# Nanobody variants against a bacterial YdhG-like domain-containing protein

Target sequence: MERVPQSIDDYIVQFPPETQKILQQVRETIKQAAPQAKEVISYKMPAFKQKSILVYFAAYTKHIGFYPTGSGIEAFKQEFENFKWSKGAVQFPISQPMPLGLIARITKFRVEQDSIKK

Starting nanobody, numbered sequentially: EVQLVESGGGLVQPGGSLTLSCAASGFTSDYGLMAWYRQAPGKKRELVAYIIFEDIIDYMDSVKGRFTISRDNAKNSVYLQMNSLRAEDTAVYYCAKKDDEDLGEDPDDFLYWGQGTLVTVSS

Predicted starting complex, target first:
């Protein structure tokens, strides 16, 4: 039975321990980069929201999907040489060190974009 | 000018199949959430399926396993493959789109809708 998680904690507990550790690292990195954002679940996955959703993330069998919107991808696509990415998404393989510094920088960019919005 | 144009509706027997298409035009970004809704006579419009960024997909429970949503970003199009159709699937099917910066928590506030395409499942 597949249900909608009620929180990011509720989402994370569904995964194997190694994946839970990675998800907590990603979550904490985003939280530190966007200290005013609240944690939400949107479209059944973790997200961080200020005025609008800044970023989403999700775990898959072999990677973490990171969804900083199209503008987040466009601004940082030159740093995605070694990752699979598309116009709104980038994949970070679980088999490699998680690029937490990059995640933080993309998140801070999204924070700045959102602060300019009305 | 922004437009969403649905096609592929028609009359089909129970157990049959149809493929719906939705072509988007006039968008500066072809990215974000695209969705299929349906509305049967006398009922509220309900979300059938959505796709975000090509790899985030969900379905309403009653169509799970029978319907498949997909998109072709090169054609700025979204599709709904409907298999094992039932009389309860009879409805007008609408395509909807949100920009990726406006996804939010609730799908009910779509700004862009198509005109709909009728699917009738009848013996």
């Amino acid at each position: 039975m597949e249900r909608v998680p009620q929180s990011i904690d509720d989402y994370i507990v569904q995964f194997p321990p190694e994946t839970q550790k990675i998800l907590q690292q990603v979550r904490e990195t985003i939280k530190q980069a966007a200290p005013q954002a609240k944690e939400v679940i949107s479209y059944k996955m973790p997200a961080f929201k200020q005025k609008s959703i800044l970023v989403y993330f999700a775990a898959y069998t072999k990677h973490i999907g990171f969804y900083p919107t199209g503008s987040g991808i466009e601004a940082f696509k030159q740093e995605f040489e070694n990752f699979k990415w598309s116009k709104g998404a980038v994949q970070f393989p679980i088999s490699q060190p998680m690029p937490l510094g990059l995640i933080a920088r993309i998140t801070k960019f999204r924070v700045e974009q959102d602060s300019i919005k009305k | 000018e922004v437009q969403l144009v649905e096609s592929g509706g028609g009359l089909v027997q129970p157990g049959g199949s149809l493929t719906l298409s939705c072509a988007a035009s006039g968008f500066t970004s072809d990215y974000g959430l695209m969705a299929w809704y349906r509305q049967a006579p006398g009922k509220k419009r309900e979300l059938v399926a959505y796709i975000i960024f090509e790899d985030i997909i969900d379905y309403m429970d009653s169509v799970k396993g029978r319907f498949t949503i997909s998109r072709d970003n090169a054609k700025n199009s979204v599709y709904l493959q409907m298999n094992s159709l039932r009389a309860e699937d009879t409805a007008v099917y609408y395509c909807a789109k949100k920009d990726d910066e406006d996804l939010g928590e609730d799908p009910d506030d779509f700004l862009y809708w198509g005109q709909g395409t009728l699917v009738t499942v009848s013996s």

All structures and outcomes here are computational predictions, not measurements.

## The loops facing target Tyr43, Tyr67 and Lys87

In the nanobody, Asp30Glu + Glu105Trp changes a CDR1 aspartate salt-bridged to target Lys87 and a CDR3 glutamate that grazes target Val40, Ser42 and Lys49. Under these mutations, predicted binding is worse. The variant has no reliable pose, so the effects of the longer acid and the bulky ring remain unclear.

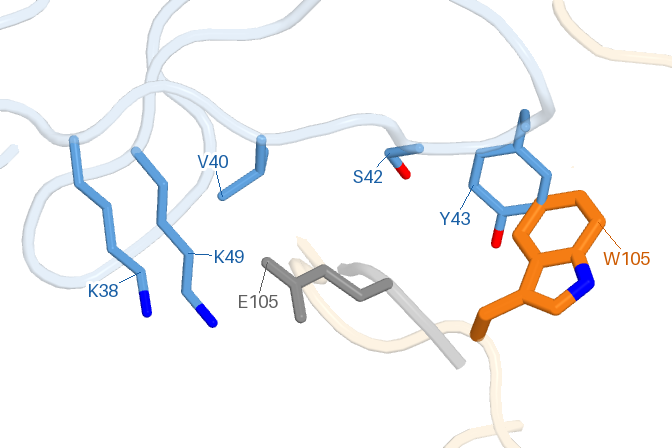
Glu105Trp, overlaid on the earlier pose near target Val40, Ser42 and Lys49, with the old side chain gray, the new one orange and target residues blue. In every panel, a dashed line is a polar contact in that particular model; the text counts only contacts that most of the models share.

Phe53Leu + Leu103Met + Gly104Thr spans CDR2 and CDR3. Phe53 rests on target Tyr67 and Gly88, Leu103 meets target Tyr56, and Leu103 and Gly104 make backbone hydrogen bonds to target Tyr43 and Ser42, respectively. For this variant, modelled association is disfavored relative to the starting design. Its placement is uncertain; losing an aromatic ring or glycine's flexibility could be responsible.

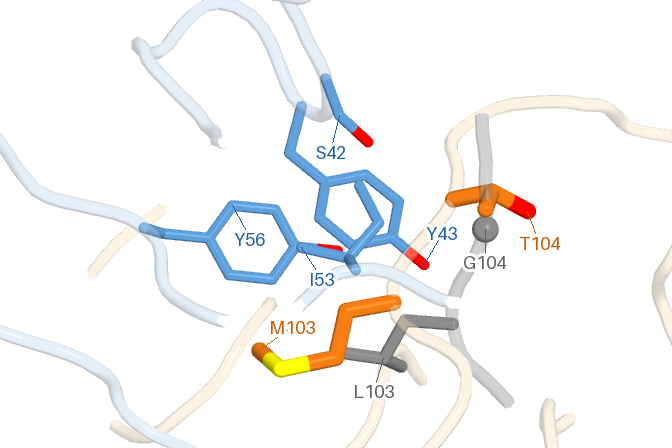
Leu103Met + Gly104Thr beside target Ser42, Tyr43 and Tyr56.

Tyr50Val replaces a CDR2 ring that lies against target Tyr43. After this mutation, predicted affinity is lower. No dependable structure emerges, but the short, branched valine probably cannot reach the target ring as a longer side chain can.

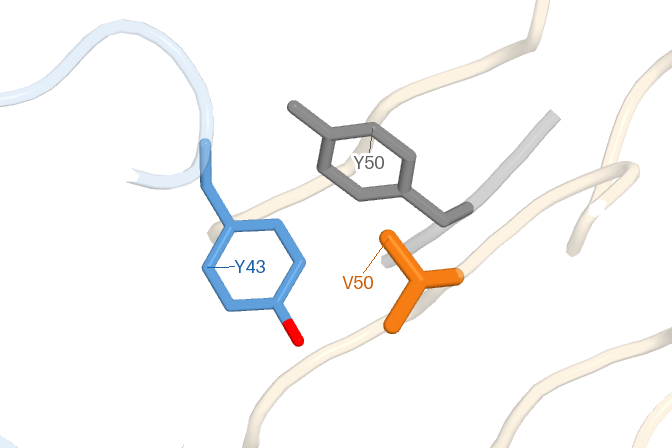
Tyr50Val beside target Tyr43.

Glu105Leu changes only the glutamate that skims target Val40, Ser42 and Lys49. The binder bearing it is predicted to fall far short of the starting design. The new contacts cannot be trusted, and the faint old ones do not explain so large a loss. Leucine and the earlier tryptophan both remove a negative charge, which may matter near target Lys49 or for the loop's shape.

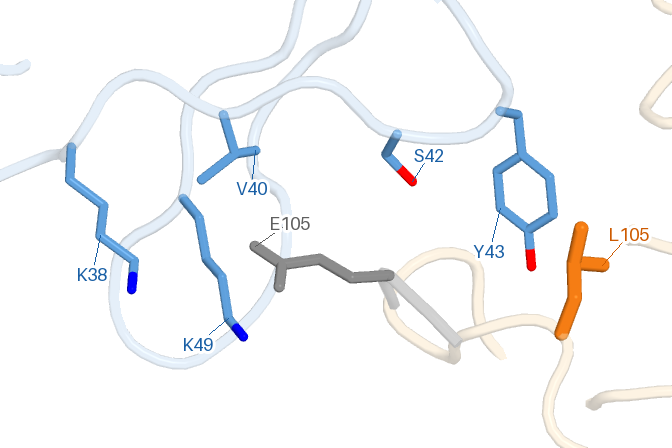
Glu105Leu, overlaid on the earlier pose near target Val40, Ser42 and Lys49.

Tyr50Val + Phe53Asn replaces both the ring against target Tyr43 and the ring against target Tyr67 and Gly88. Under this pair, computed binding is far worse, with no well-defined pose. The loss exceeds that of Tyr50Val alone, suggesting that a small polar amide is a poor substitute for Phe53's broad nonpolar face.

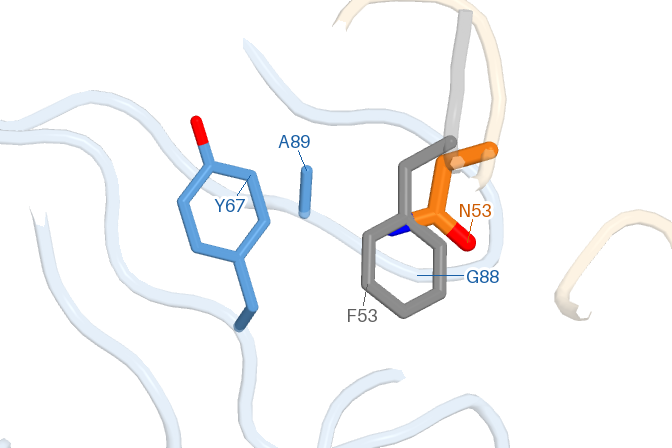
Phe53Asn, overlaid on the earlier pose near target Tyr67, Gly88 and Ala89.

Asp30Asn + Tyr50Lys + Ile56Leu alters the partners of target Lys87 and Tyr43, plus a CDR2 isoleucine lying on target Met45 and Tyr67. For this variant, predicted association is strongly disfavored relative to the starting design. The binder cannot be placed reliably. Neutral asparagine cannot keep the salt bridge, but its effect is inseparable from the other changes.

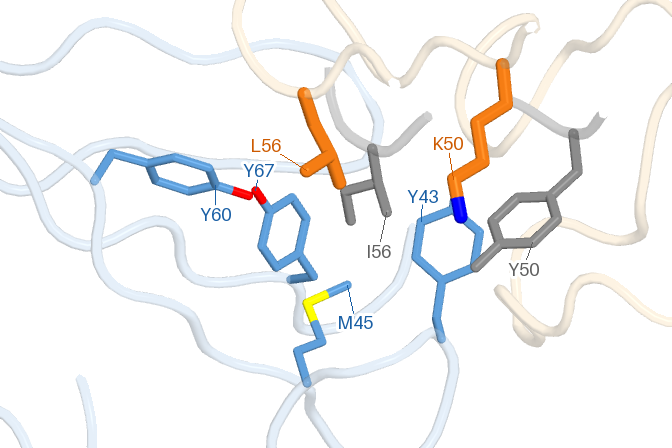
Tyr50Lys + Ile56Leu with target Tyr43, Met45 and Tyr67.

Ile52Asn + Phe53Ile + Asp100Leu changes a CDR2 isoleucine against target Tyr43, the ring on target Tyr67 and Gly88, and a CDR3 aspartate just reaching target Gly70. After these mutations, expected affinity is far lower. Without a trustworthy pose, poorer nonpolar packing in CDR2 and lost charge in CDR3 are both plausible causes. The starting design remains the best so far.

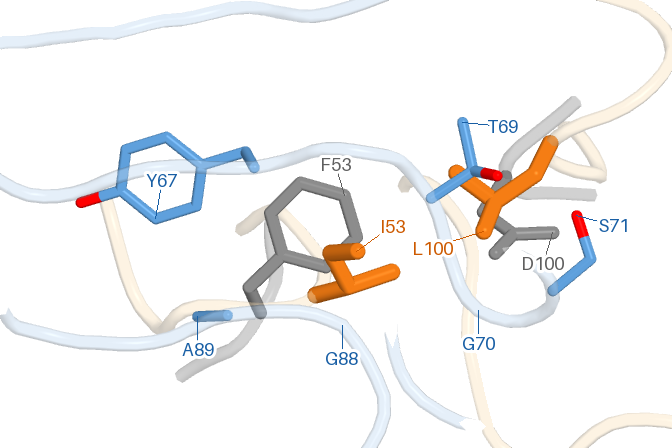
Phe53Ile + Asp100Leu, overlaid on the earlier pose near target Tyr67, Gly70 and Gly88.

## Around target Met45, Tyr60 and Tyr43

In Ser29Asp + Asp55Glu + Ile56Asn, the original Ser29 has no lasting target contact, Asp55 brushes target Tyr60, Tyr67 and Gln91, and Ile56 sits on target Met45 and Tyr67. This variant is predicted to outperform the starting design and becomes the best design so far.

Asn56 stays against target Met45 and hydrogen-bonds to target Tyr60, while Glu55 only grazes that tyrosine and Asp29 makes no steady contact. Phe53 gains packing with target Met45 and Tyr56, although Leu103 loses its backbone bond to target Tyr43. An amide may suit this partly polar patch, but no mutation is tested alone.

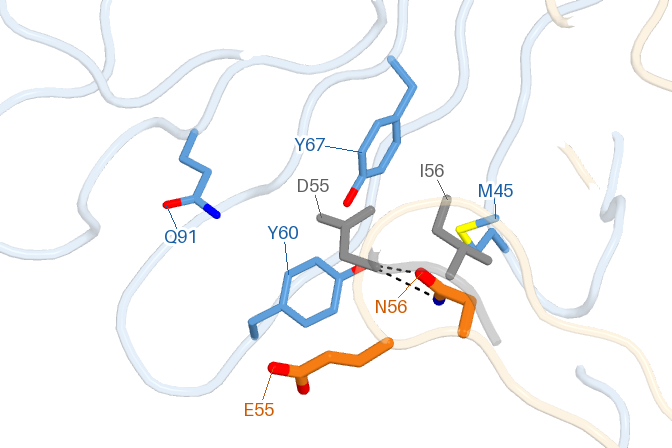
Asp55Glu + Ile56Asn with target Met45, Tyr60, Tyr67 and Gln91.

Thr28Glu + Lys98Met replaces a CDR1 threonine in faint contact with target Lys87 and a CDR3 lysine hydrogen-bonded to target Tyr43. Under this pair, modelled binding is worse than for the best design so far. Glu28 finds no steady partner, and Met98 merely brushes target Tyr43. Losing lysine's hydrogen-bond donor may outweigh the gains elsewhere: a Gly104 backbone bond to target Ser42 and Pro107 packing against target Tyr43.

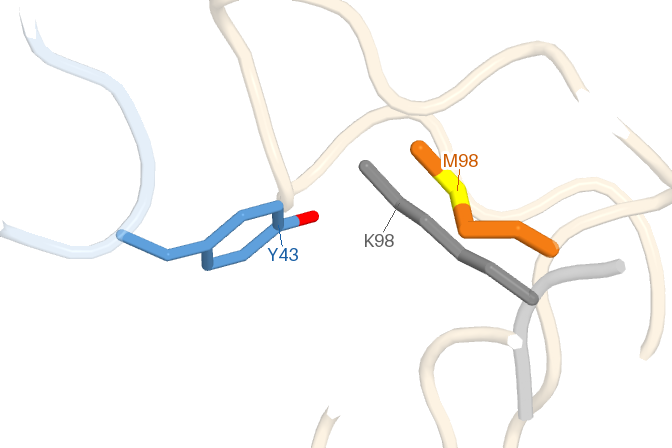
Lys98Met beside target Tyr43.

Leu33Arg changes a CDR1 leucine nestled against target Tyr43. For this binder, computed association is strongly disfavored relative to the best design so far. No credible pose results. A long, charged side chain probably fits badly where a compact nonpolar one meets the ring.

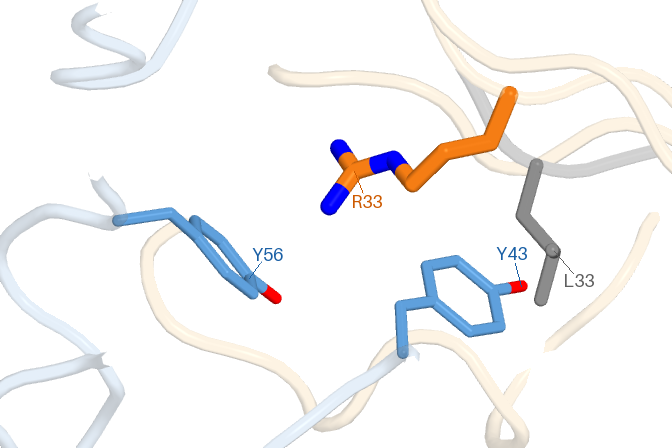
Leu33Arg with target Tyr43 and Tyr56.

Tyr50Arg + Asp100Glu + Pro107Glu replaces the ring on target Tyr43, an aspartate grazing target Thr69 and Gly70, and a CDR3 proline without a steady contact. After these mutations, predicted affinity is higher, and all three are carried forward.

Arg50 and Glu107 both lie against target Tyr43, and Glu100 meets target Thr69 and hydrogen-bonds to the backbone of target Gly70. Glu55 settles on target Tyr67 and Leu103 regains its backbone bond, while Asn56 loses its bond to target Tyr60. Arginine's long reach and flat end may stand in for tyrosine, and glutamate may reach where aspartate falls short, though the individual contributions are unknown.

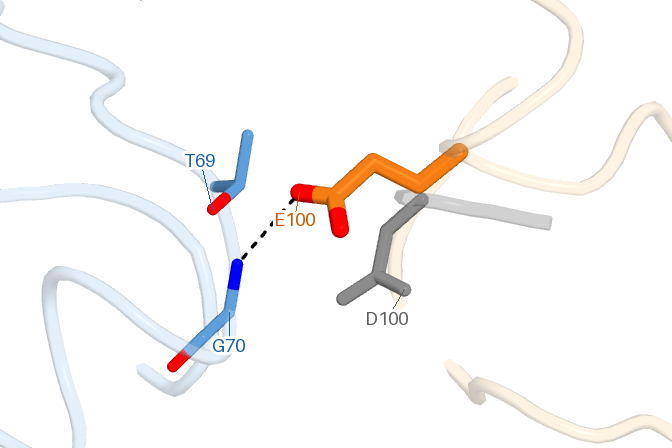
Asp100Glu beside target Thr69 and Gly70.

## CDR1 and the CDR2 turn

Gly32Val adds a side chain at a CDR1 position with no persistent target contact. The binder bearing it is predicted to outperform the best design so far and takes its place.

Val32 has no steady contact either, so it probably acts by shaping or stiffening the loop. Arg50 gains a hydrogen bond to the backbone of target Tyr43, Ile52 reaches target Met45, and Asn56 bonds to target Tyr60 again. Meanwhile, Asp30 loses its salt bridge and Tyr31 its contacts with target Gly70.

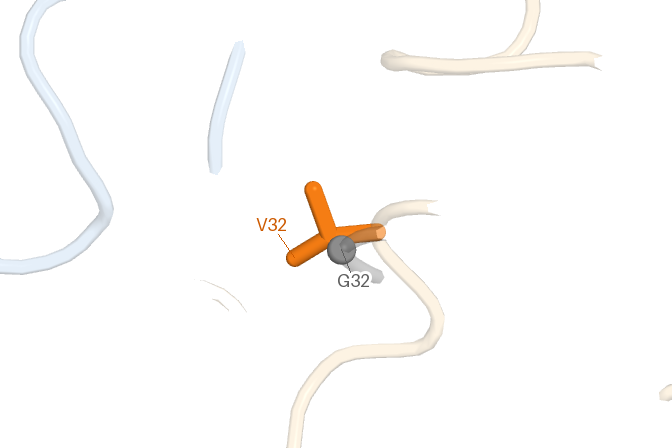
Gly32Val, with no target residue near enough to draw.

Ile52Glu + Glu55Thr + Lys98Arg spans CDR2 and CDR3. Ile52 lies on target Tyr43 and Met45, and Lys98 hydrogen-bonds to target Tyr43. Glu55 by now rests against target Tyr60 and Tyr67 and hydrogen-bonds to target His63, Tyr67 and Gln91. Under these mutations, predicted binding is far worse. The pose is unreliable, but a charge in a nonpolar patch and a threonine too short for Glu55's partners are both likely liabilities.

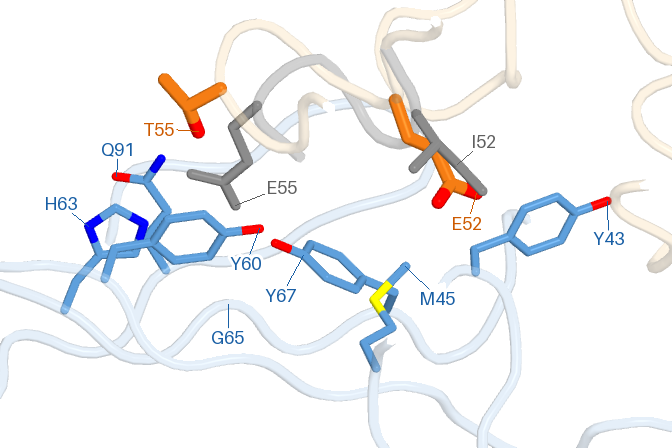
Ile52Glu + Glu55Thr, overlaid on the earlier pose near target Tyr43, Met45, His63, Tyr67 and Gln91.

Glu55Asp + Asn56Thr shortens that same glutamate and replaces the asparagine that touches target Met45 and bonds to target Tyr60. For this variant, modelled association is strongly disfavored relative to the best design so far.

Asp55 only skims target Tyr60, and Thr56 keeps just the contact with target Met45. Arg50, Ile52 and Glu54 also lose contacts, while Asp30 gains some with target Ser86 and Lys87. The lost hydrogen bonds around the turn probably account for much of the drop.

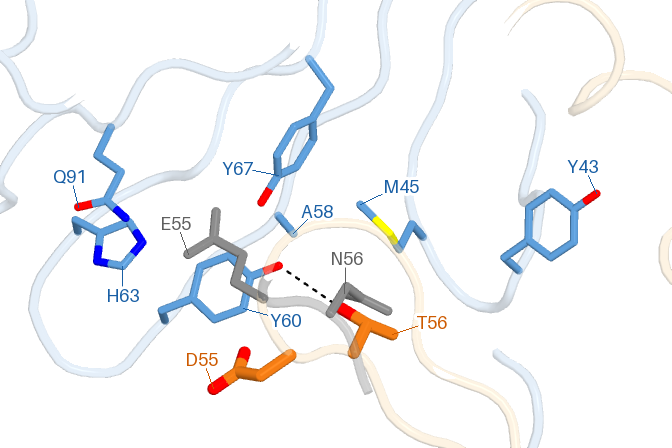
Glu55Asp + Asn56Thr with target Met45, Tyr60, His63, Tyr67 and Gln91.

Tyr31Phe + Met34Glu changes two CDR1 residues that currently have no stable contact with the target. After this pair, computed affinity is higher, and both mutations are kept. Neither new residue engages the target steadily. Asp30 recovers its salt bridge to target Lys87, while Arg50 loses its bond to the backbone of target Tyr43. This trade does not clearly explain the gain, which may come from a shift in the loop.

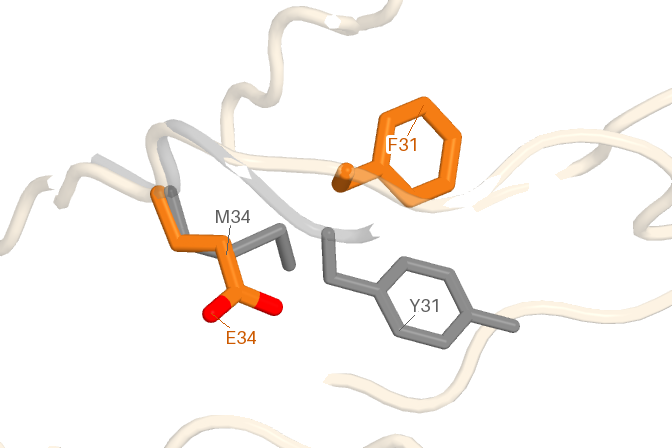
Tyr31Phe + Met34Glu, with no target residue close enough to show.

Glu55Asp + Asn56Ile restores the starting residues where Glu55 bonds to target His63, Tyr67 and Gln91, and Asn56 to target Tyr60. The binder bearing this pair is predicted to underperform the best design so far by a wide margin.

Asp55 bonds only to target Tyr67 and lies against it and target Ala89, while Ile56 rests on target Met45 and Tyr67. Ile52 and Phe53 lose target Met45, and Phe53 picks up target Thr69, Ser86 and Gly88. Aspartate again seems too short despite its equal charge, although position 56 changes alongside it both times.

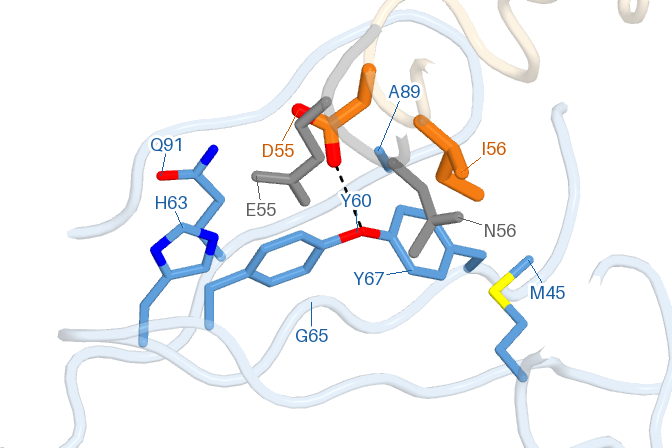
Glu55Asp + Asn56Ile with target Met45, Tyr60, His63, Tyr67 and Gln91.

## The whole interface

The best design overall carries Ser29Asp + Tyr31Phe + Gly32Val + Met34Glu + Tyr50Arg + Asp55Glu + Ile56Asn + Asp100Glu + Pro107Glu. It is predicted to bind far better than the starting nanobody, with a confidently modelled interface.

Final sequence: EVQLVESGGGLVQPGGSLTLSCAASGFTDDFVLEAWYRQAPGKKRELVARIIFEENIDYMDSVKGRFTISRDNAKNSVYLQMNSLRAEDTAVYYCAKKDEEDLGEDEDDFLYWGQGTLVTVSS

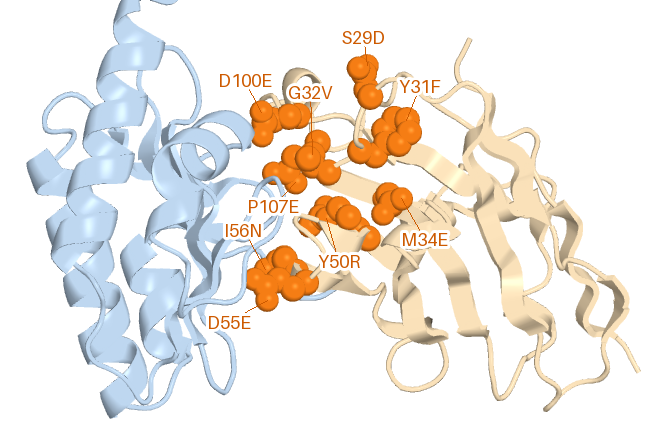
The final complex, with the target pale blue, the binder pale orange and side chains that differ from the start as orange spheres.

The predictions favor a binder that surrounds target Tyr43 with nonpolar Leu33, Ile52 and Leu103, long side chains such as Arg50 and Glu107, and a hydrogen-bond donor at Lys98. They favor an aromatic Phe53 against target Met45, Tyr56 and Tyr67. Beside it, they prefer polar groups with enough reach: Glu55 for target His63, Tyr67 and Gln91, and Asn56 for target Tyr60.

Acidic residues complete the favored interface. Asp30 and Asp58 pair with target Lys87 and Lys44, while Glu100 bonds to the target backbone at Gly70, and Asp61 at Met1 and Glu2. Valine is preferred to glycine at binder position 32 even without a direct contact.

Single mutations argue against arginine at binder position 33, valine at 50 and leucine in place of Glu105. Less directly, combined mutations argue against making Ile52 polar, removing the Phe53 ring, or replacing Lys98 or the Glu55 and Asn56 pair.